Side-chain swaps in an antibody Fv against Burkholderia UDP-glucose 4-epimerase

A histidine partway along a helix marked the site on the target, UDP-glucose 4-epimerase from Burkholderia. Leucines, methionines and aspartates shared that helix, with strands and loops alongside.

The target sequence: MSMQGVVRDGDWTIGVSTELRPDGAFECRVHVLQRVEPAPLRREFVHGGMFRSEQDAMLDGLHEGMMWIARRRGLARPYA

The starting Fv: VH: EVQLLESGGGLVQPGGSLRLSCAASGFTFSDYAMSWVRQAPGKGLEWVSSISRNGGSTYYADSVKGRFTISRDNSKNTLYLQMNSLRAEDTAVYYCARSLNEGSPGFIGMGVWGQGTTVTVSS VL: QAVLTQPASLSASPGASASLTCTLRSGVKVTFAQVYWYQQKPGSPPQYLLRYFADWLKQQGSGVPSRFSGSKDASANAGILLISGLQSEDEADYYCMIPLGNGAVFGGGTKLTVL

In silico complex, binder last:
């Protein structure tokens, strides 16, 4: 059973799950959902990292999901 | 032993240029995203720039965008920061940092840090 | 307005606990943040301590004692670093960091003094 997690805030949901690769590393599948009319916006991708633990894969996958949401919202912030 | 060793710092006048290098050893350099983080004297940490493991994606803080260029040469295990149009506020210790995990496309989560190289921009 | 706000200093006694806060500005919810914590001693580079998303999803840095732990206070919109059983070597500057947008943001740092 792969490790799985879901985070929700407002109309956004991020789901993450891990899979064990044949070479012994973990990868993270990321699913982003936004509840909008007329149909939910969905994005799924595999986080390209190669990880030695499921927790690290999931944390990095969540990071990618949050970056995707921020870009879609136009929330790229200069760090001043 | 994982090691990062920065070099190329020095004293430079405003408007000048400087190129920093970070030599990596003890790990497979091409598997890790890399970052530059700076710290002005007596101040906190400021993220400057990051680059993906294959060099295909680069990211910059707004304060350096258009003036600094991050690059890497995976055949030489070396990370670079080209700094142009330098300003007094660029004065800092510049740290090279490696991502936490092998193969991560993200660069956030600076897990291994070098000792830093000092850049002073002054007339 | 700073994205991450940390108190400039904090003092605590040996053996006690210190709770270091990292408050996110309005519009950035701690619920979705992965909060990274770093320690920096004088004359040294920063060292990674841990990252915290939730109790079910967190990661301790290699060699970092279990008396360092992360948490969140959602009502205060803050990440928290708890240091229990304080020792004199814990005297250091502590920085939080979050990935945000297309980059990373550090807090201003907290100088922890162990009496």

Nothing here was measured at the bench; structures and binding effects alike were computed. Numbering runs sequentially along each chain, and residues without a heavy-chain or light-chain label are the target's. Each round modified the template, meaning the best design so far.

Round 1 combined light-chain W56Y and P99L. The tryptophan had rested against target G5, the proline against H63. Computationally, the variant bound far less well than the template. No reliable pose emerged, so neither swap could be singled out.

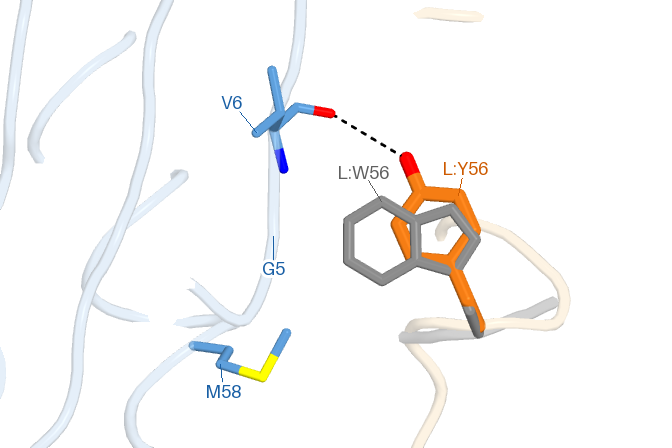
Light-chain W56Y near target G5, V6 and M58, with the old side chain gray, the new one orange and target residues blue. Dashes in these pictures mark polar contacts in a single prediction; a bond that most other predictions lack is treated as absent in the text.

Round 2 tried light-chain F32Y and L57N. The phenylalanine had touched target V7, R8, D9 and M66, and the leucine Q55, M58 and L59. Together the swaps were predicted to impair binding severely, and the Fv could not be placed with confidence. Both added polar groups at partly greasy contacts, a plausible cost.

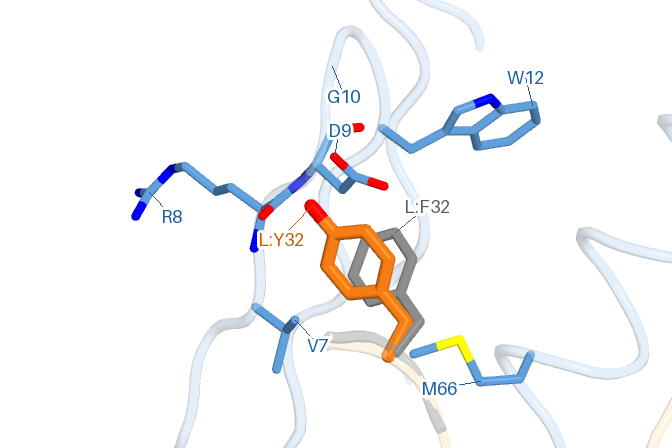
Light-chain F32Y, laid onto the template's pose, near target V7, R8, D9 and M66.

Round 3 made light-chain Q34Y and V105W. The glutamine had lain against target L59 and hydrogen-bonded to its backbone, while the valine grazed Y79. Afterwards, predicted binding was about as strong as before, and the template stayed. In a shifted pose, the tyrosine still covered L59 without the hydrogen bond, and the tryptophan found no lasting partner. Gains and losses elsewhere may have cancelled.

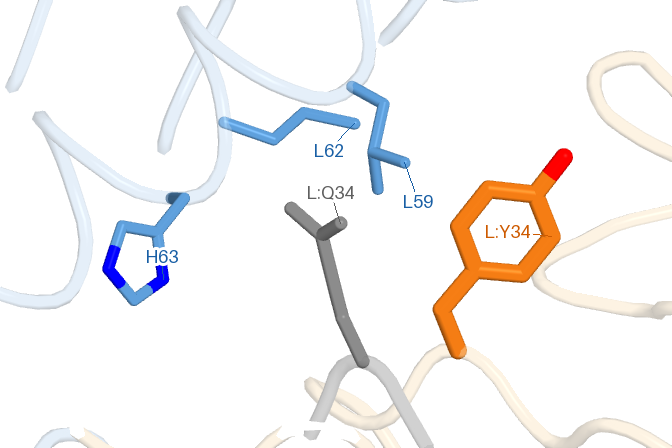
Light-chain Q34Y beside target L59, L62 and H63.

Round 4 paired light-chain K29L and Q34W, replacing the lysine salt-bridged to target D9 and the glutamine on L59. Relative to the template, this variant was expected to bind far worse. It had no dependable pose. Lost charge pairing or the indole's bulk could have been responsible.

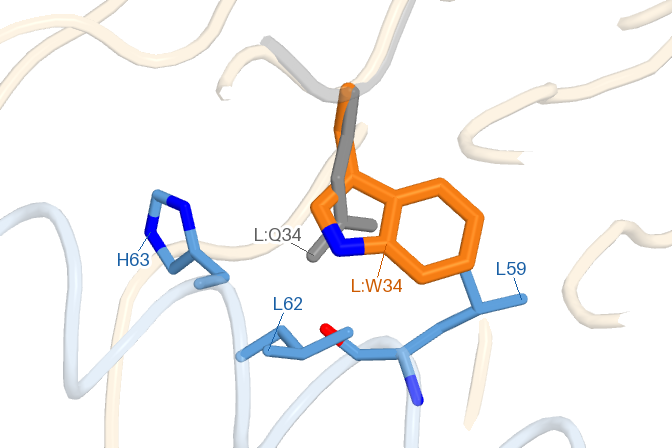
Light-chain Q34W, laid onto the template's pose, near target L59, L62 and H63.

Round 5 made one swap, light-chain L57R, at the leucine lying on target Q55, M58 and L59. In the computation, it compared very unfavorably with the template and gave no convincing pose. That stretch of helix seemed to want a hydrophobic partner, a reading that also fitted the asparagine of round 2.

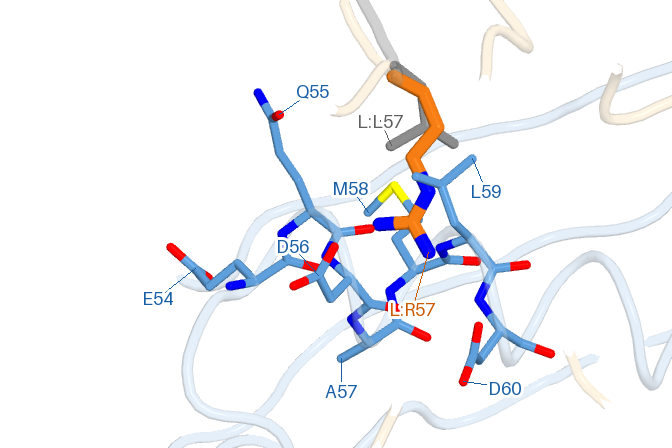
Light-chain L57R, laid onto the template's pose, near target Q55, M58 and L59.

Round 6 joined heavy-chain R53S, at an arginine without a consistent target contact, to light-chain Q34L, at the glutamine on target L59. The pair impaired predicted binding and left the pose uncertain. Losing the glutamine's hydrogen bond was an incomplete explanation, since round 3 had tolerated that.

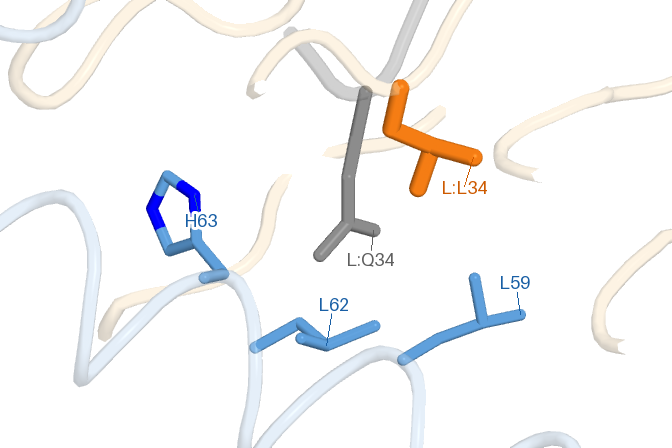
Light-chain Q34L beside target L59, L62 and H63.

Round 7 introduced heavy-chain G103Y and F107H in CDR-H3. The glycine had shared a backbone hydrogen bond with target M50, and the phenylalanine had no regular partner. Following these swaps, the Fv was predicted to bind far more strongly and became the template. The pose moved: the tyrosine lay against target R52 and hydrogen-bonded to it, while the histidine touched H63 and bonded to D60, which heavy-chain S104 released. Rings that both pack and hydrogen-bond probably suited this polar patch, though the credit could not be divided.

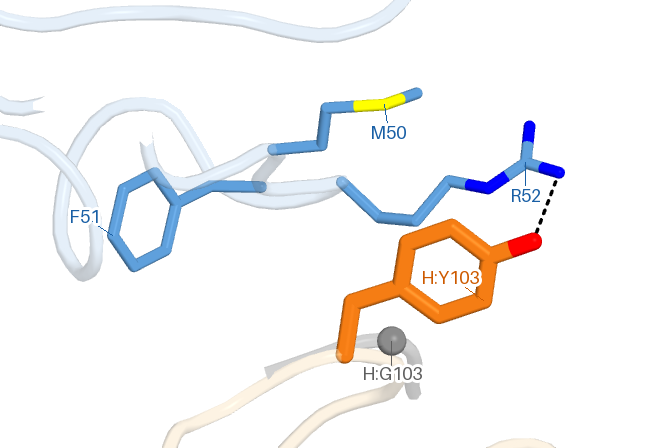
Heavy-chain G103Y near target M50, F51 and R52, with the old binder laid onto the new pose.

Round 8 tested heavy-chain P105N with light-chain R51D. The proline had contacted target F51 and D60; the arginine had touched L59 and formed a salt bridge with D56. Against the new template, modelled binding was far worse, with no trustworthy pose. An aspartate facing the acidic D56 may have been repelled, and the proline's packing may also have been missed.

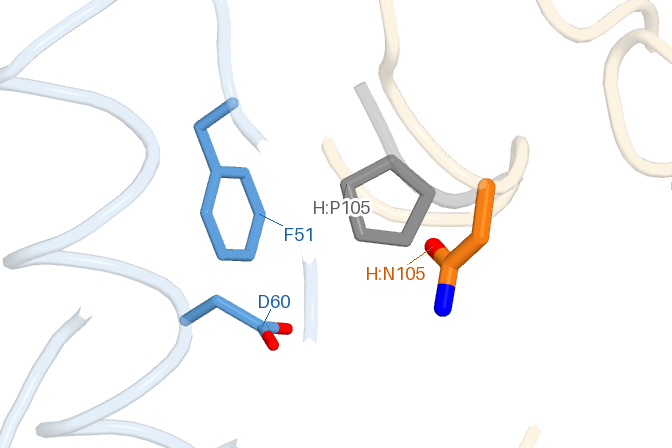
Heavy-chain P105N, laid onto the template's pose, near target F51 and D60.

Round 9 made heavy-chain N101R and light-chain V105A. The asparagine had touched target S53 and hydrogen-bonded to D56, and the valine had leaned on Y79. Computationally, the variant bound comparably to the template and was not kept. The arginine formed a salt bridge with D56 while the alanine lost Y79, so the changes were perhaps minor or offsetting.

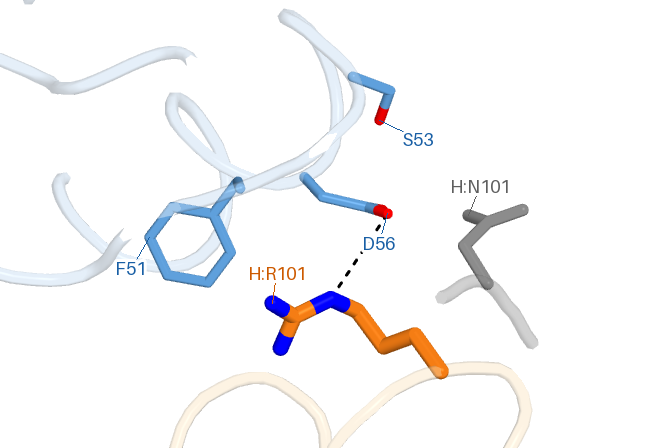
Heavy-chain N101R beside target F51, S53 and D56.

Round 10 tried heavy-chain H107S alone, at the histidine engaging target D60 and H63. This swap greatly impaired predicted binding. Serine only brushed D60, the pose shifted, and heavy-chain Y103 and P105 lost target R52 and F51, respectively. The histidine apparently helped seat the whole loop, with a reach that serine lacked.

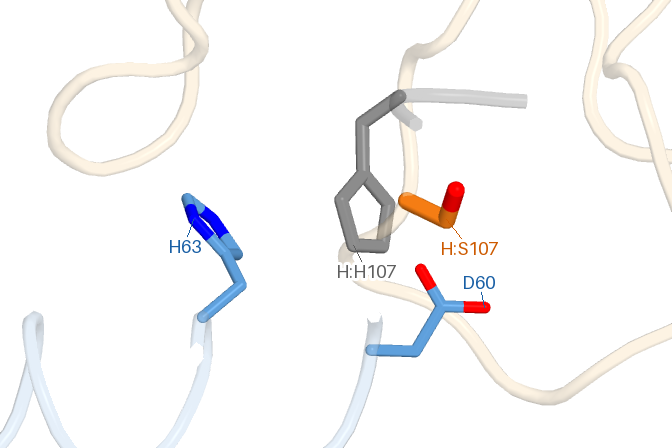
Heavy-chain H107S beside target D60 and H63.

Round 11 combined light-chain R51F and L100W. The arginine had engaged target D56 and L59, the leucine P78 and Y79. With these swaps, the modelled Fv bound much more weakly and had no reliable placement. Phenylalanine could not supply the salt bridge, and tryptophan may have crowded the target's tail.

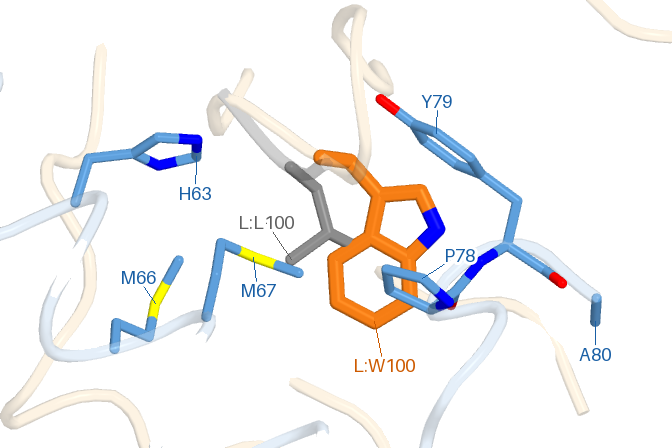
Light-chain L100W, laid onto the template's pose, near target M66, P78 and Y79.

Round 12 paired heavy-chain N101H with light-chain F32P. The asparagine had met target S53 and D56, and the phenylalanine by now sat among V7, R8, D9, W12, I14, M66 and I69. Relative to the template, the predicted binding was far worse. In an altered pose, the histidine touched F51 and D56 and bonded to D60, but the proline reached only M66. Emptying that largely hydrophobic pocket was the likelier cause, although it was not tested separately.

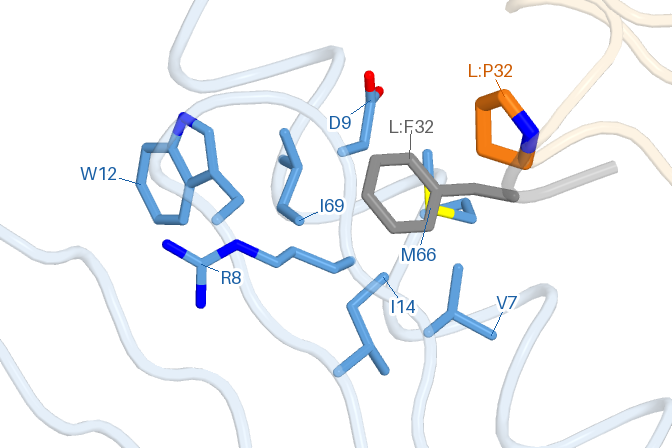
Light-chain F32P among target V7, W12, I14, M66 and I69.

Round 13 made only light-chain L100T, at the leucine against target P78 and Y79. Its computed binding compared very poorly with the template's. Threonine kept Y79 but lost P78; as the pose moved, heavy-chain Y103 lost its bond to target R52, and light-chain F32 left target R8 and W12. The longer, greasier leucine probably braced the wider interface.

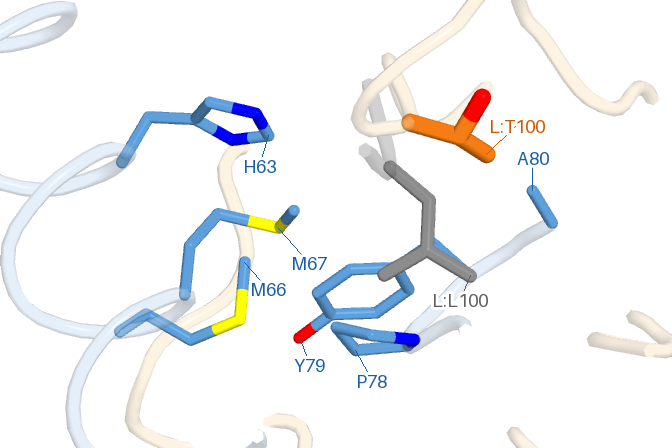
Light-chain L100T near target M66, P78 and Y79.

Round 14 introduced heavy-chain G106R and light-chain G103M, at glycines with no persistent target contacts. Together they improved predicted binding and were carried into the template. The arginine formed salt bridges with target D60 and E64, and the methionine settled on Y79, although light-chain K29 lost its bridge to target D9. Either charge pairing or added hydrophobic cover could have supplied the gain.

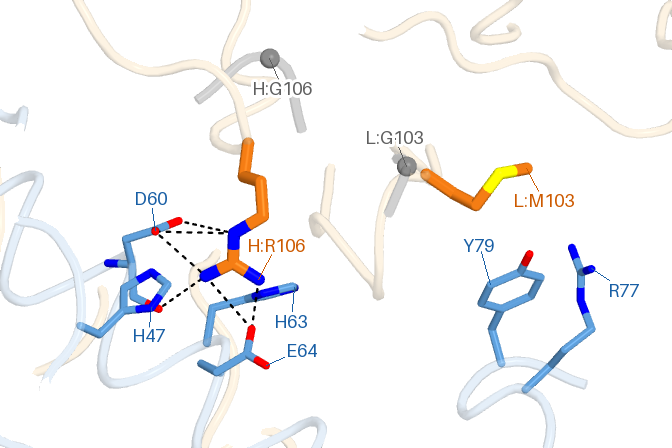
Heavy-chain G106R and light-chain G103M with target D60, H63, E64 and Y79.

Round 15 tried heavy-chain Y103D and light-chain G101F. The tyrosine had held target R52, and the glycine's backbone had hydrogen-bonded to H63. Following the swaps, the Fv was predicted to bind more weakly. The aspartate lay against F51 and the like-charged D56, while the phenylalanine scarcely reached H63. Repulsion and the lost hydrogen bonds were both plausible costs.

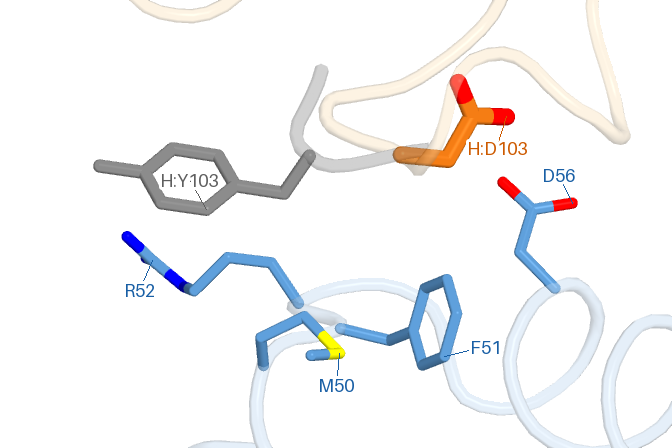
Heavy-chain Y103D beside target F51, R52 and D56.

Round 16 combined light-chain G27W and W56N. The glycine's backbone had bonded to target R73, and the existing tryptophan had covered G5, V7, M58 and L62. Compared with the template, the variant was expected to bind far worse. The new tryptophan reached L75 and A76 without the R73 bond, and the asparagine merely skimmed Q55. Uncovering the hydrophobic patch probably hurt, consistent with round 1, though neither round isolated it.

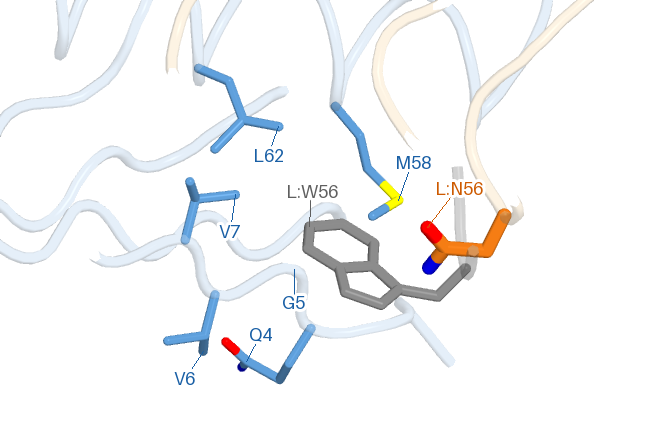
Light-chain W56N near target G5, V7, M58 and L62.

Round 17 made the single swap light-chain V28W, where valine had touched target M66 and P78. Computationally, it bound better than the template and replaced it. The indole lay across M67, A70 and L75. Light-chain R25 gained a hydrogen bond to the backbone of target P78, and light-chain K29 recovered its bridge to target D9. The larger ring seemed to cover hydrophobic surface beyond valine's reach.

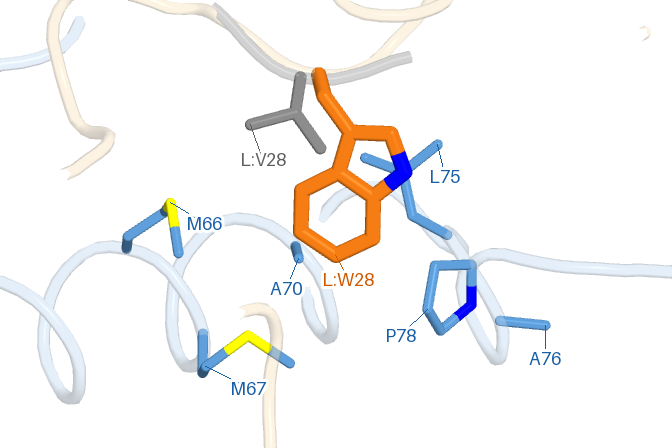
Light-chain V28W among target M66, M67, A70, L75 and P78.

That design was the best overall and was predicted to bind far better than the start, with a confidently modelled interface. It carried heavy-chain G103Y, G106R and F107H, and light-chain V28W and G103M.

Its sequence: VH: EVQLLESGGGLVQPGGSLRLSCAASGFTFSDYAMSWVRQAPGKGLEWVSSISRNGGSTYYADSVKGRFTISRDNSKNTLYLQMNSLRAEDTAVYYCARSLNEYSPRHIGMGVWGQGTTVTVSS VL: QAVLTQPASLSASPGASASLTCTLRSGWKVTFAQVYWYQQKPGSPPQYLLRYFADWLKQQGSGVPSRFSGSKDASANAGILLISGLQSEDEADYYCMIPLGNMAVFGGGTKLTVL

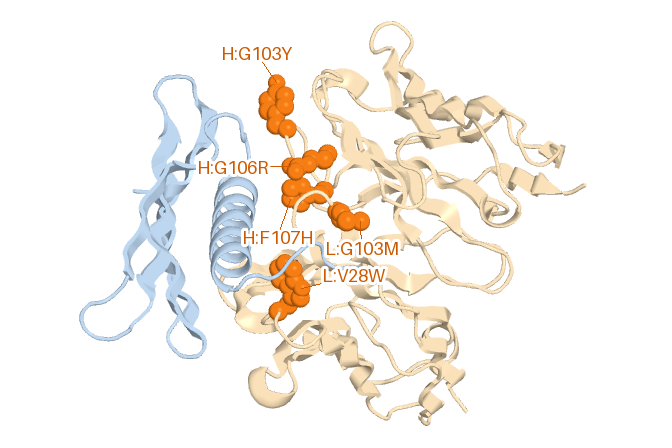
The final complex, with the target pale blue, the binder pale orange and side chains that differ from the start as orange spheres.

The predictions favored broad hydrophobic cover from the light chain. Light-chain F32 filled the pocket between the target's strands and helix, light-chain W56 covered target G5, V7 and M58, and light-chain W28 spanned target M67, A70 and L75. Aliphatic side chains suited light-chain L57, against target M58 and L59, and light-chain L100 and M103, around target P78. Single swaps gave the firmest evidence for light-chain W28, L57 and L100.

At the polar patches, they favored hydrogen-bonding rings and complementary charge: heavy-chain Y103 on target R52, light-chain R51 opposite target D56, and light-chain K29 opposite target D9. Heavy-chain H107 and R106 engaged target D60 when introduced, although those contacts did not stand out in the final model. The predictions argued against acidic groups near target D56, polar replacements for the packing leucines, and trimming rings that were already seated.